Researcher: How does this 86-residue minibinder sit on its target, a Sel1 repeat family protein from Nitrospinaceae?

Target: MKETPTFEKAIEEAQSESPDIVKMLILLNQSVAEGDPRAAYTLGSWYLQGQNVDKDVEKAIPLLNQAAEDGVLEALFDLAVCYEQGVGMDQNPRLAFEHYLRAALGGDPEAVHEVGRCYFYGVGVPEDKALAEIWLEHTEGDDMEEGPGDGKEG

Starting design: MTKRELAEKLADELLKEYKEVNSFVKKNIKEYVLRNSDFYVDLKKAKEGIKEVSEEEIEKWVRKIVERRIKNPRPADAINLFYPDR

Computed backbone of the complex, before any changes:
């Protein structure tokens, strides 16, 4: 990943008492041009949801793809959701599963959970509840368990 | 009320207590709860061999998710966690 100081300046502005959106956008766009994948993911996420900018899925998808190619696991995850729900693209459960799997293999524990769910329901792959349980057993701090995660013993 | 509708209501109520958290962050957490509530119920039924998941178990699960996501936000949410709504 190519990380530059420009992204850190955008973070500092965002966390100030009176953040300037125009300045944040200038810094984020500069950071994207410098090849910082964190900036590509941040802008992609903002355009996808209409946060700080008008929602623009057509701008979001190329930015998310850029971030995913540069190893941002959260971008792979967000693209998986887009494929599953048909956001900015035709619905494609197979590609959704593949993106969840790539994020999971990269170490995103929430993606491991989603791979388990895909096997549980047959999203993009044939349903296999036994395999789903194998995937879900490997998620420490599992979102599917009630109570605090620190109360789990074993 | 369906178990999904209960989870949504509980998430909404809990998120109101976090007045300093950005509304987009709250929306993202609520969407996560909604997307995963039916799976939580189905999985728990399958693993425990039970016909119903209690409302108390759903409440505990929703609280865990909300509290964890506030405490350990995803990277994009972290940049906006305390940023005022635009």

Modeller: The binder's helix 2 lies along the target, with Phe39 against the target's His113, Arg117, Phe120, Tyr121 and Leu136. Helix 3 and the following loop form salt bridges with acidic target residues, while helix 4 and the tail reach the target's N-terminal region. Every structure and change in binding here is a prediction, not a measurement.

Researcher: Is R35W a predicted upgrade over the starting design?

Modeller: Yes, an upgrade, and it becomes the working design. In helix 2, Arg35 only grazes the target. Tryptophan packs against the target's Glu84, Gln85 and Arg117 and hydrogen-bonds to Glu114. Its broad ring probably fills underused space while still offering a hydrogen-bond donor.

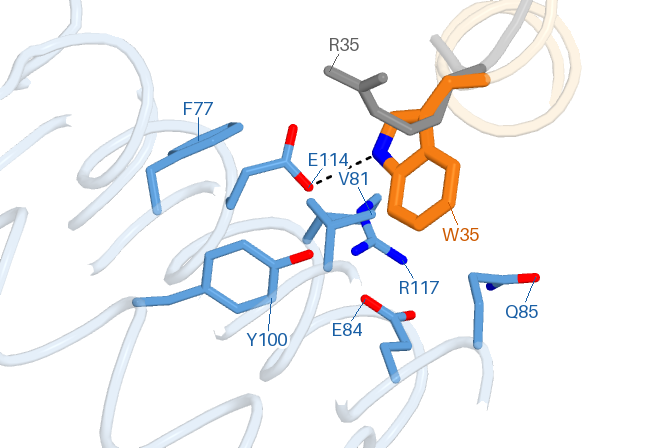
R35W beside the target's Glu84, Gln85, Glu114 and Arg117, with the old side chain gray, the new one orange and target residues blue. The close-ups each come from a single predicted structure, whose polar contacts are dashed; the text follows the consensus of the predictions, so the two can differ.

Researcher: Does N28Y/N36W/K60R weaken or strengthen the modelled grip?

Modeller: It weakens it greatly and is dropped. Asn28 in helix 2 and Lys60 in helix 3 have only marginal contacts, while Asn36 in helix 2 hydrogen-bonds to the target's His113. Bulky rings might crowd the interface, but the mutant has no reliable placement, and no substitution can be singled out.

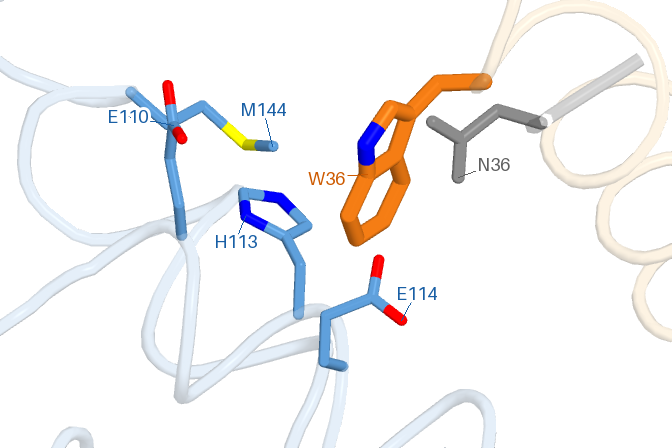
N36W near the target's Glu110, His113, Glu114 and Met144.

Researcher: Does K44E/I65E/R74A show enhanced predicted affinity?

Modeller: No, sharply diminished, so it is discarded. Lys44 in helix 2 and the loop's Arg74 pair with the target's Glu146 and Glu110, and Ile65 in helix 3 touches its Asp143. The mutant's position is uncertain, but removing positive charges and adding negative ones plausibly suits this acidic surface poorly.

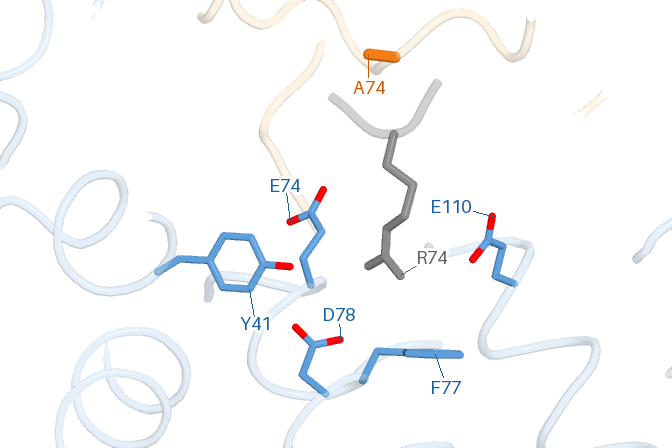
R74A laid onto the earlier pose, near the target's Tyr41, Glu74 and Glu110.

Researcher: Up, down or flat: predicted binding after N36D?

Modeller: Up, and it joins the working design. Aspartate keeps asparagine's hydrogen bond to the target's His113 and now packs against it too. A carboxylate may be a better partner for histidine, despite the target's like-charged Glu114 nearby. The binder also shifts, losing contacts with the target's Asp143 and Met144, so the cause may not be purely local.

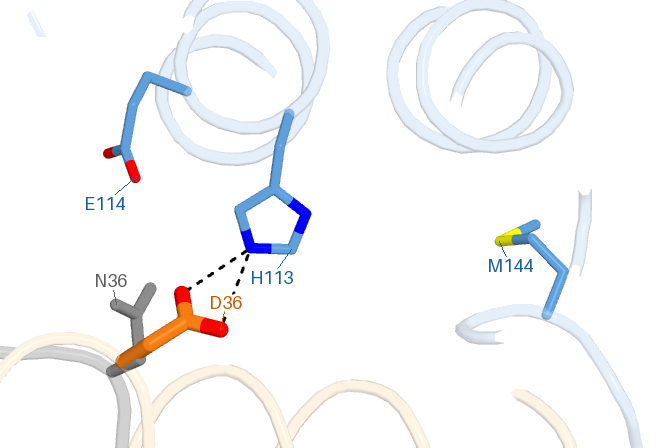
N36D with the target's His113, Glu114 and Met144.

Researcher: Is L43S an upgrade in the predictions?

Modeller: No, a sideways move, so leucine stays. Leu43 in helix 2 rests on the target's Phe120 and Leu136. Serine keeps only Phe120, and the binder shifts. A large hydrophobic side chain seems dispensable here.

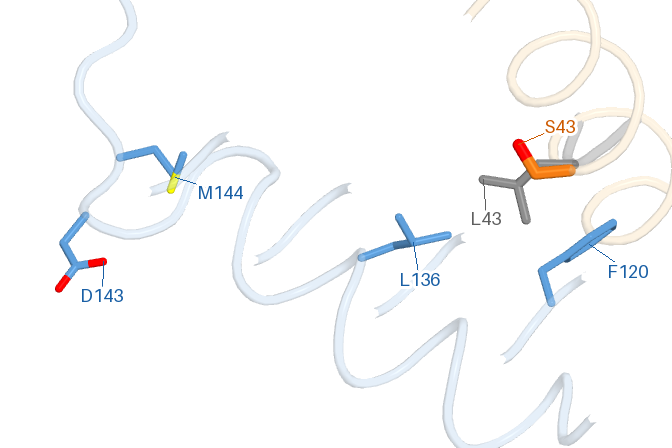
L43S near the target's Phe120 and Leu136.

Researcher: What does P75M do to the predicted grip?

Modeller: It strengthens it and is carried forward. Pro75 in helix 4 touches the target's Tyr41 and Glu74. Methionine keeps Tyr41, reaches Arg38 and Val72, and hydrogen-bonds to Glu74 through its backbone. Longer reach and a backbone NH, which proline lacks, may both help. As the binder shifts, its Arg74 also gains a salt bridge to the target's Glu74.

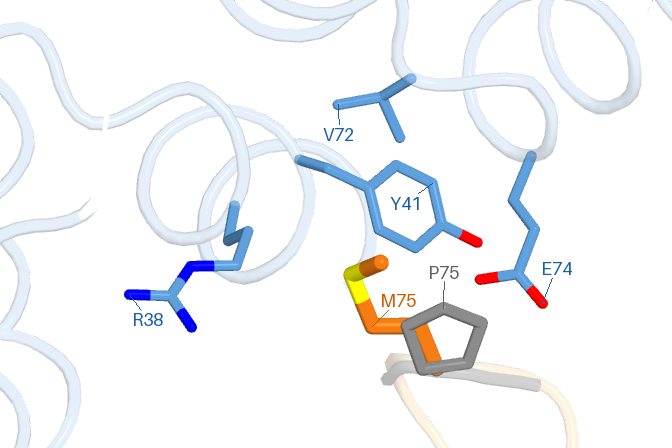
P75M among the target's Arg38, Tyr41, Val72 and Glu74.

Researcher: Is affinity expected to be enhanced with N28S/R69Q/N80F?

Modeller: No, greatly diminished, and we leave it. Ser28 loses asparagine's hydrogen bond to the target's Gln49. In helix 3, Gln69 reduces a salt bridge with the target's Glu110 to a hydrogen bond. In helix 4, Phe80 gives up asparagine's packing on the target's Trp46 and its bond to Asn52. These polar losses may add up, but their shares are unknown.

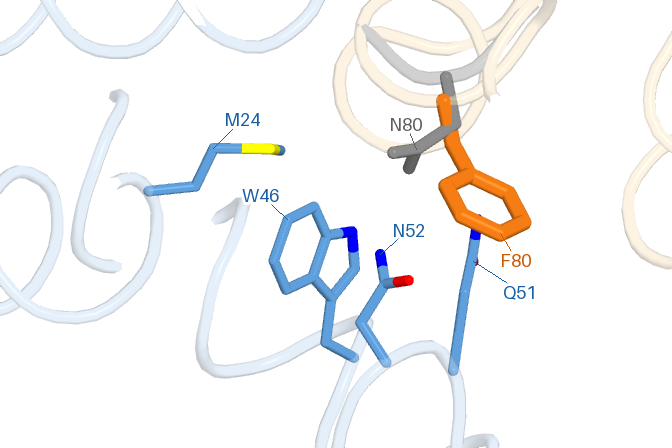
N80F near the target's Trp46, Gln51 and Asn52.

Researcher: Does modelled binding go up, down or stay flat after R74Y?

Modeller: Far down, so arginine stays. From its loop, Arg74 forms salt bridges with the target's Glu74, Asp108 and Glu110. Tyrosine merely packs on Glu74, and the binder's Met75 loses its backbone hydrogen bond. This acidic cluster appears to need a positive charge at that position.

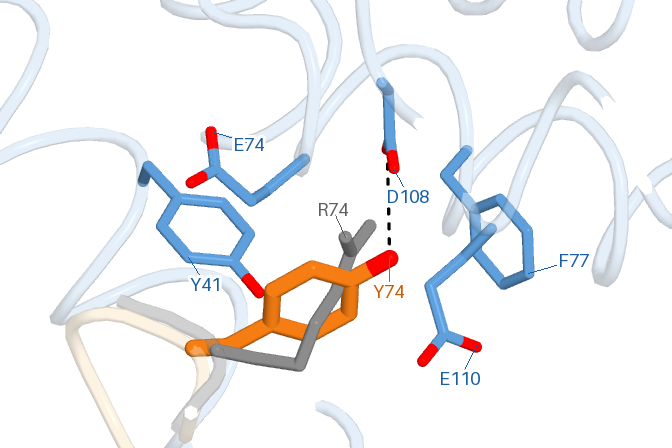
R74Y facing the target's Glu74, Asp108 and Glu110.

Researcher: Is F39L a predicted upgrade over the working design?

Modeller: No, a downgrade, and it is not kept. Leucine touches the same target residues as Phe39 and adds a backbone hydrogen bond to Tyr121. However, the binder's Asp42 and Ala46 lose packing on the target's Tyr121 and Phe120. The aromatic ring probably fills this site better and seats helix 2 more snugly.

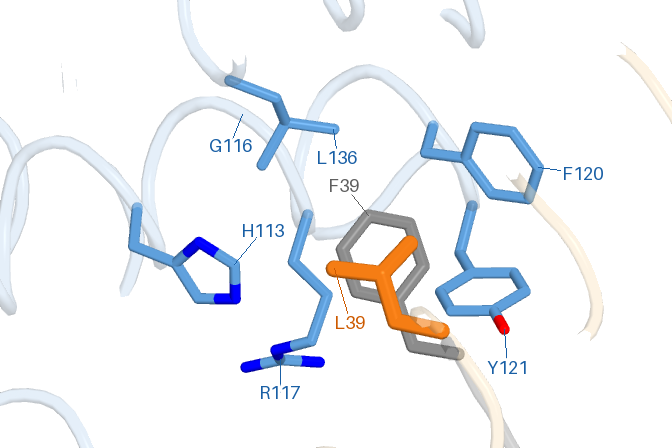
F39L among the target's His113, Arg117, Phe120, Tyr121 and Leu136.

Researcher: Does Y32S loosen or tighten the computed grip?

Modeller: It loosens it, so tyrosine remains. Tyr32 in helix 2 only brushes the target's Glu110, His113 and Glu114, and serine makes no lasting contact. Elsewhere, the binder's Arg74 loses the target's Glu110, and its Ala76 loses the target's Tyr41. The ring may support those contacts indirectly.

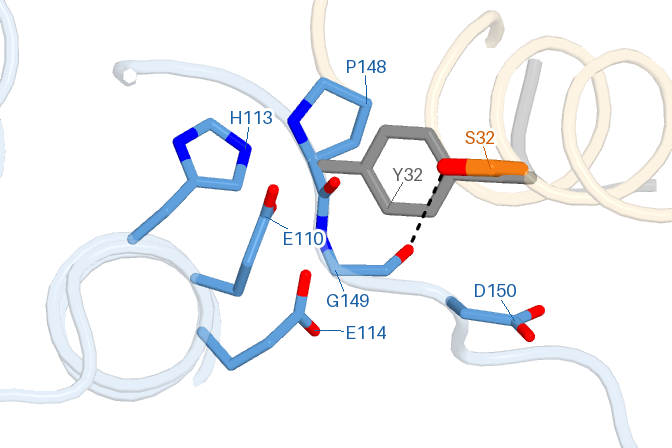
Y32S near the target's Glu110, His113 and Glu114.

Researcher: Does L43I/K47L/Y83A enhance predicted affinity?

Modeller: No, it falls steeply, and the mutant is dropped. Alanine removes the ring that Tyr83, in the tail, rests on the target's Pro19 and Ile21. In helix 2, Leu43 tolerates serine and Lys47 has no stable contact, making the tail a suspect. Without a trustworthy placement or separate mutants, that remains a guess.

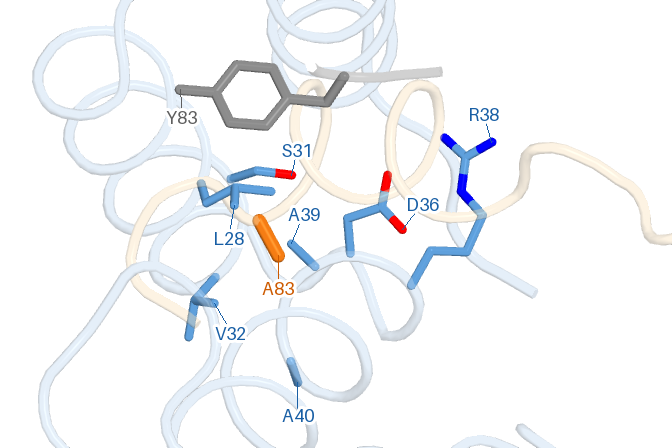
Y83A laid onto the earlier pose, with the target's Leu28, Ser31, Val32 and Arg38.

Researcher: Up, down or flat in the predictions for A46G/N72S/R74Q?

Modeller: Down a long way, so none is kept. Glycine loses Ala46's contact with the target's Phe120 and may destabilize helix 2. Loop position 72 has no lasting contact either way. Gln74 loses arginine's salt bridges, echoing R74Y, though the other substitutions could contribute.

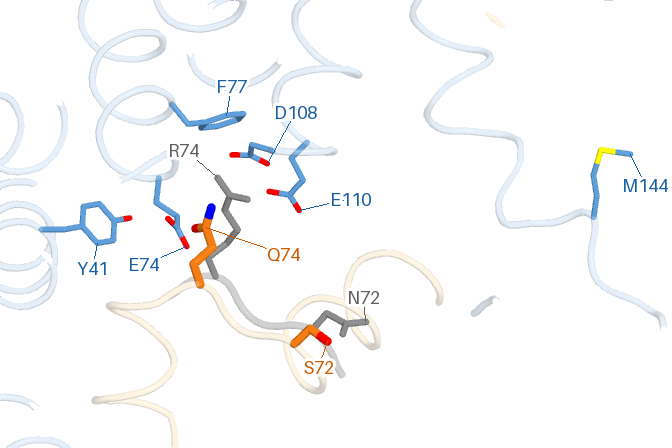
R74Q and N72S with the target's Glu74, Asp108, Glu110 and Met144.

Researcher: Would D36A count as a computed upgrade?

Modeller: No, a severe downgrade, and aspartate stays. Alanine cannot make Asp36's hydrogen bond to the target's His113, and the mutant has no dependable pose. Ending the repulsion with the target's Glu114 apparently cannot compensate for losing that polar anchor.

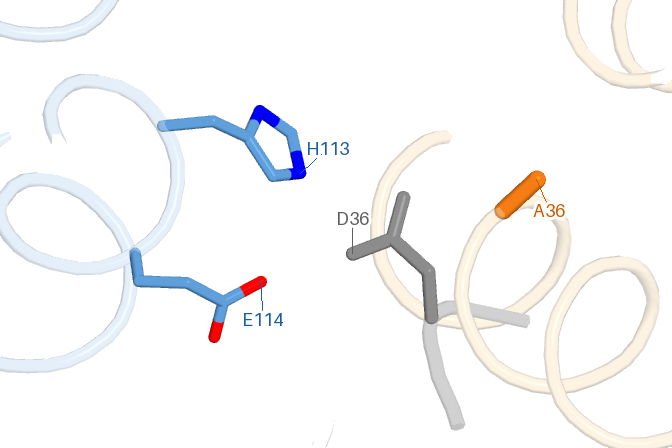
D36A laid onto the earlier pose beside the target's His113 and Glu114.

Researcher: Is R68L expected to weaken or strengthen the grip?

Modeller: To weaken it greatly, so it is discarded. In the working design, Arg68 in helix 3 has no persistent target contact, nor does its replacement. The binder's Arg74 loses its salt bridge to the target's Glu74, but contacts hardly explain so large a drop. Losing positive charge near an acidic target may matter.

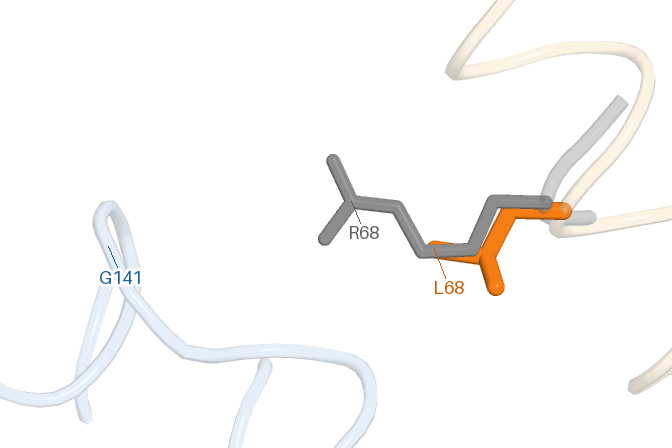
R68L near the target's Gly141.

Researcher: Does the N80Q mutant show enhanced modelled affinity?

Modeller: No, comparable, and asparagine stays. Glutamine keeps the hydrogen bond to the target's Asn52, adds one to Gln51, and trades packing on Trp46 for Met24. Either amide seems to suit this polar spot.

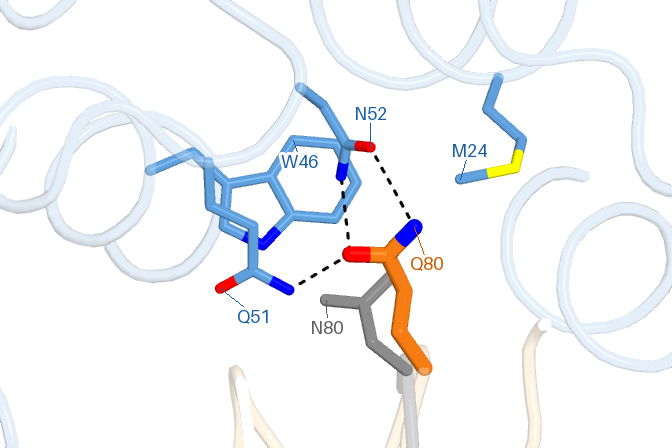
N80Q among the target's Met24, Trp46, Gln51 and Asn52.

Researcher: Up, down or flat: predicted binding after L14F/L43S/Y83M?

Modeller: Up, and all three enter the working design. Position 14 in helix 1 makes no steady target contact before or after. Ser43 again keeps only the target's Phe120. Met83 holds the target's Pro19 and exchanges Ile21 for Ala14 and Met24, while the binder's Ile79 also reaches that Met24. Flexible methionine may fit this hydrophobic patch better, but no mutant isolates its effect.

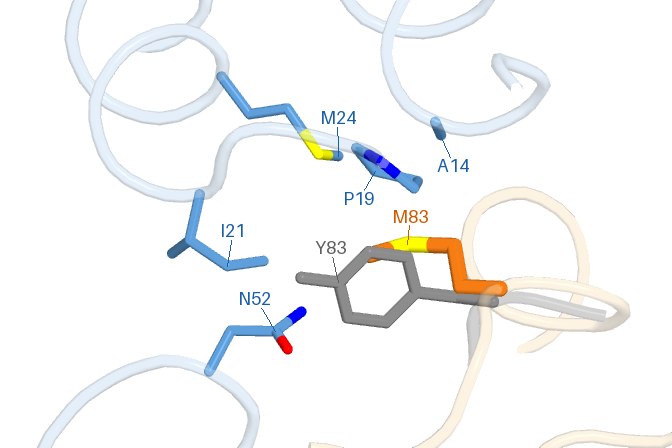
Y83M with the target's Ala14, Pro19, Ile21 and Met24.

Researcher: Is A46L an upgrade for predicted binding?

Modeller: No, a sideways move, so alanine remains. Leucine keeps the contact with the target's Phe120 and extends to Lys129. Extra bulk against a flexible lysine probably adds little.

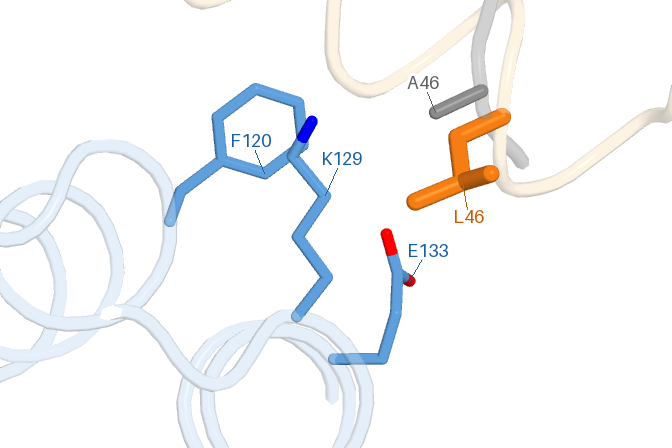
A46L near the target's Phe120, Lys129 and Glu133.

Researcher: Does M83K weaken or strengthen the modelled grip?

Modeller: It weakens it, and methionine stays. Lysine hydrogen-bonds to the backbone of the target's Ala14 and touches Gln15, but gives up methionine's packing on Ala14, Pro19 and Met24. The binder's Ile79 and Asn80 lose contacts too. A charged tip seems ill suited to this hydrophobic patch.

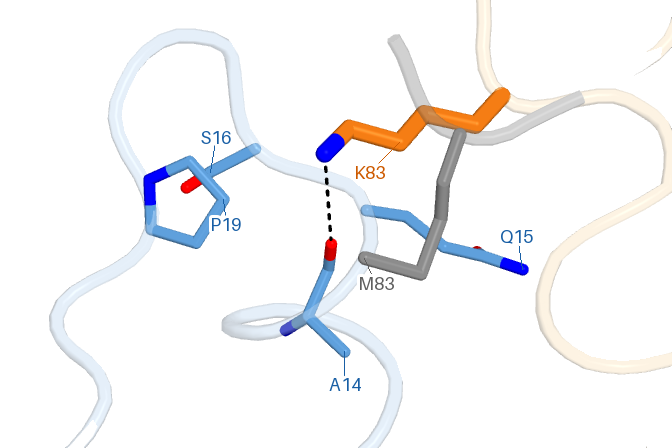
M83K near the target's Ala14, Gln15 and Pro19, with the old binder laid onto the new pose.

Researcher: Which design is best overall?

Modeller: The one carrying L14F/R35W/N36D/L43S/P75M/Y83M. It is predicted to bind far better than the start, with a confidently modelled interface.

Final design: MTKRELAEKLADEFLKEYKEVNSFVKKNIKEYVLWDSDFYVDSKKAKEGIKEVSEEEIEKWVRKIVERRIKNPRMADAINLFMPDR

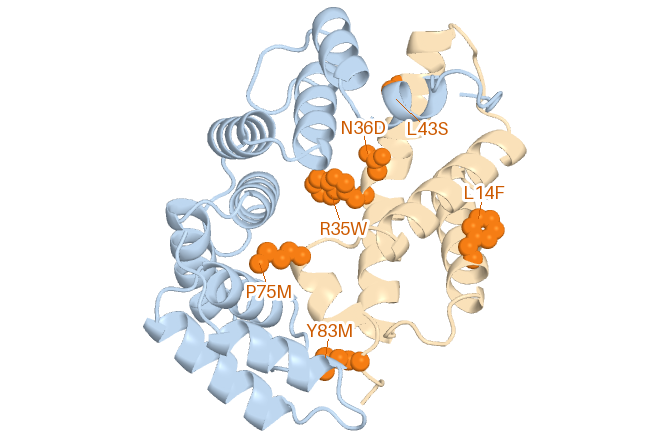
The whole final complex, with the target pale blue, the binder pale orange and side chains that differ from the start as orange spheres.

Researcher: What does this target want from a binder?

Modeller: On helix 2, the predictions favor tryptophan at 35 against the target's Glu84, Gln85 and Arg117, aspartate at 36 for its His113, and phenylalanine at 39 beside its Phe120 and Tyr121. They favor arginine at 74 for the target's acidic cluster, methionine at 75 against its Tyr41, an amide at 80 for its Asn52, and a hydrophobic side chain at 83 for its Pro19 and Met24. Binder positions 43 and 46 show no predicted benefit from more bulk than serine and alanine.

They disfavor removing the charge at binder position 74, stripping the polar group from 36, shrinking 39 or putting lysine at 83. They also favor keeping the binder's Tyr32 and Arg68, so a residue with little direct contact is not necessarily free to change.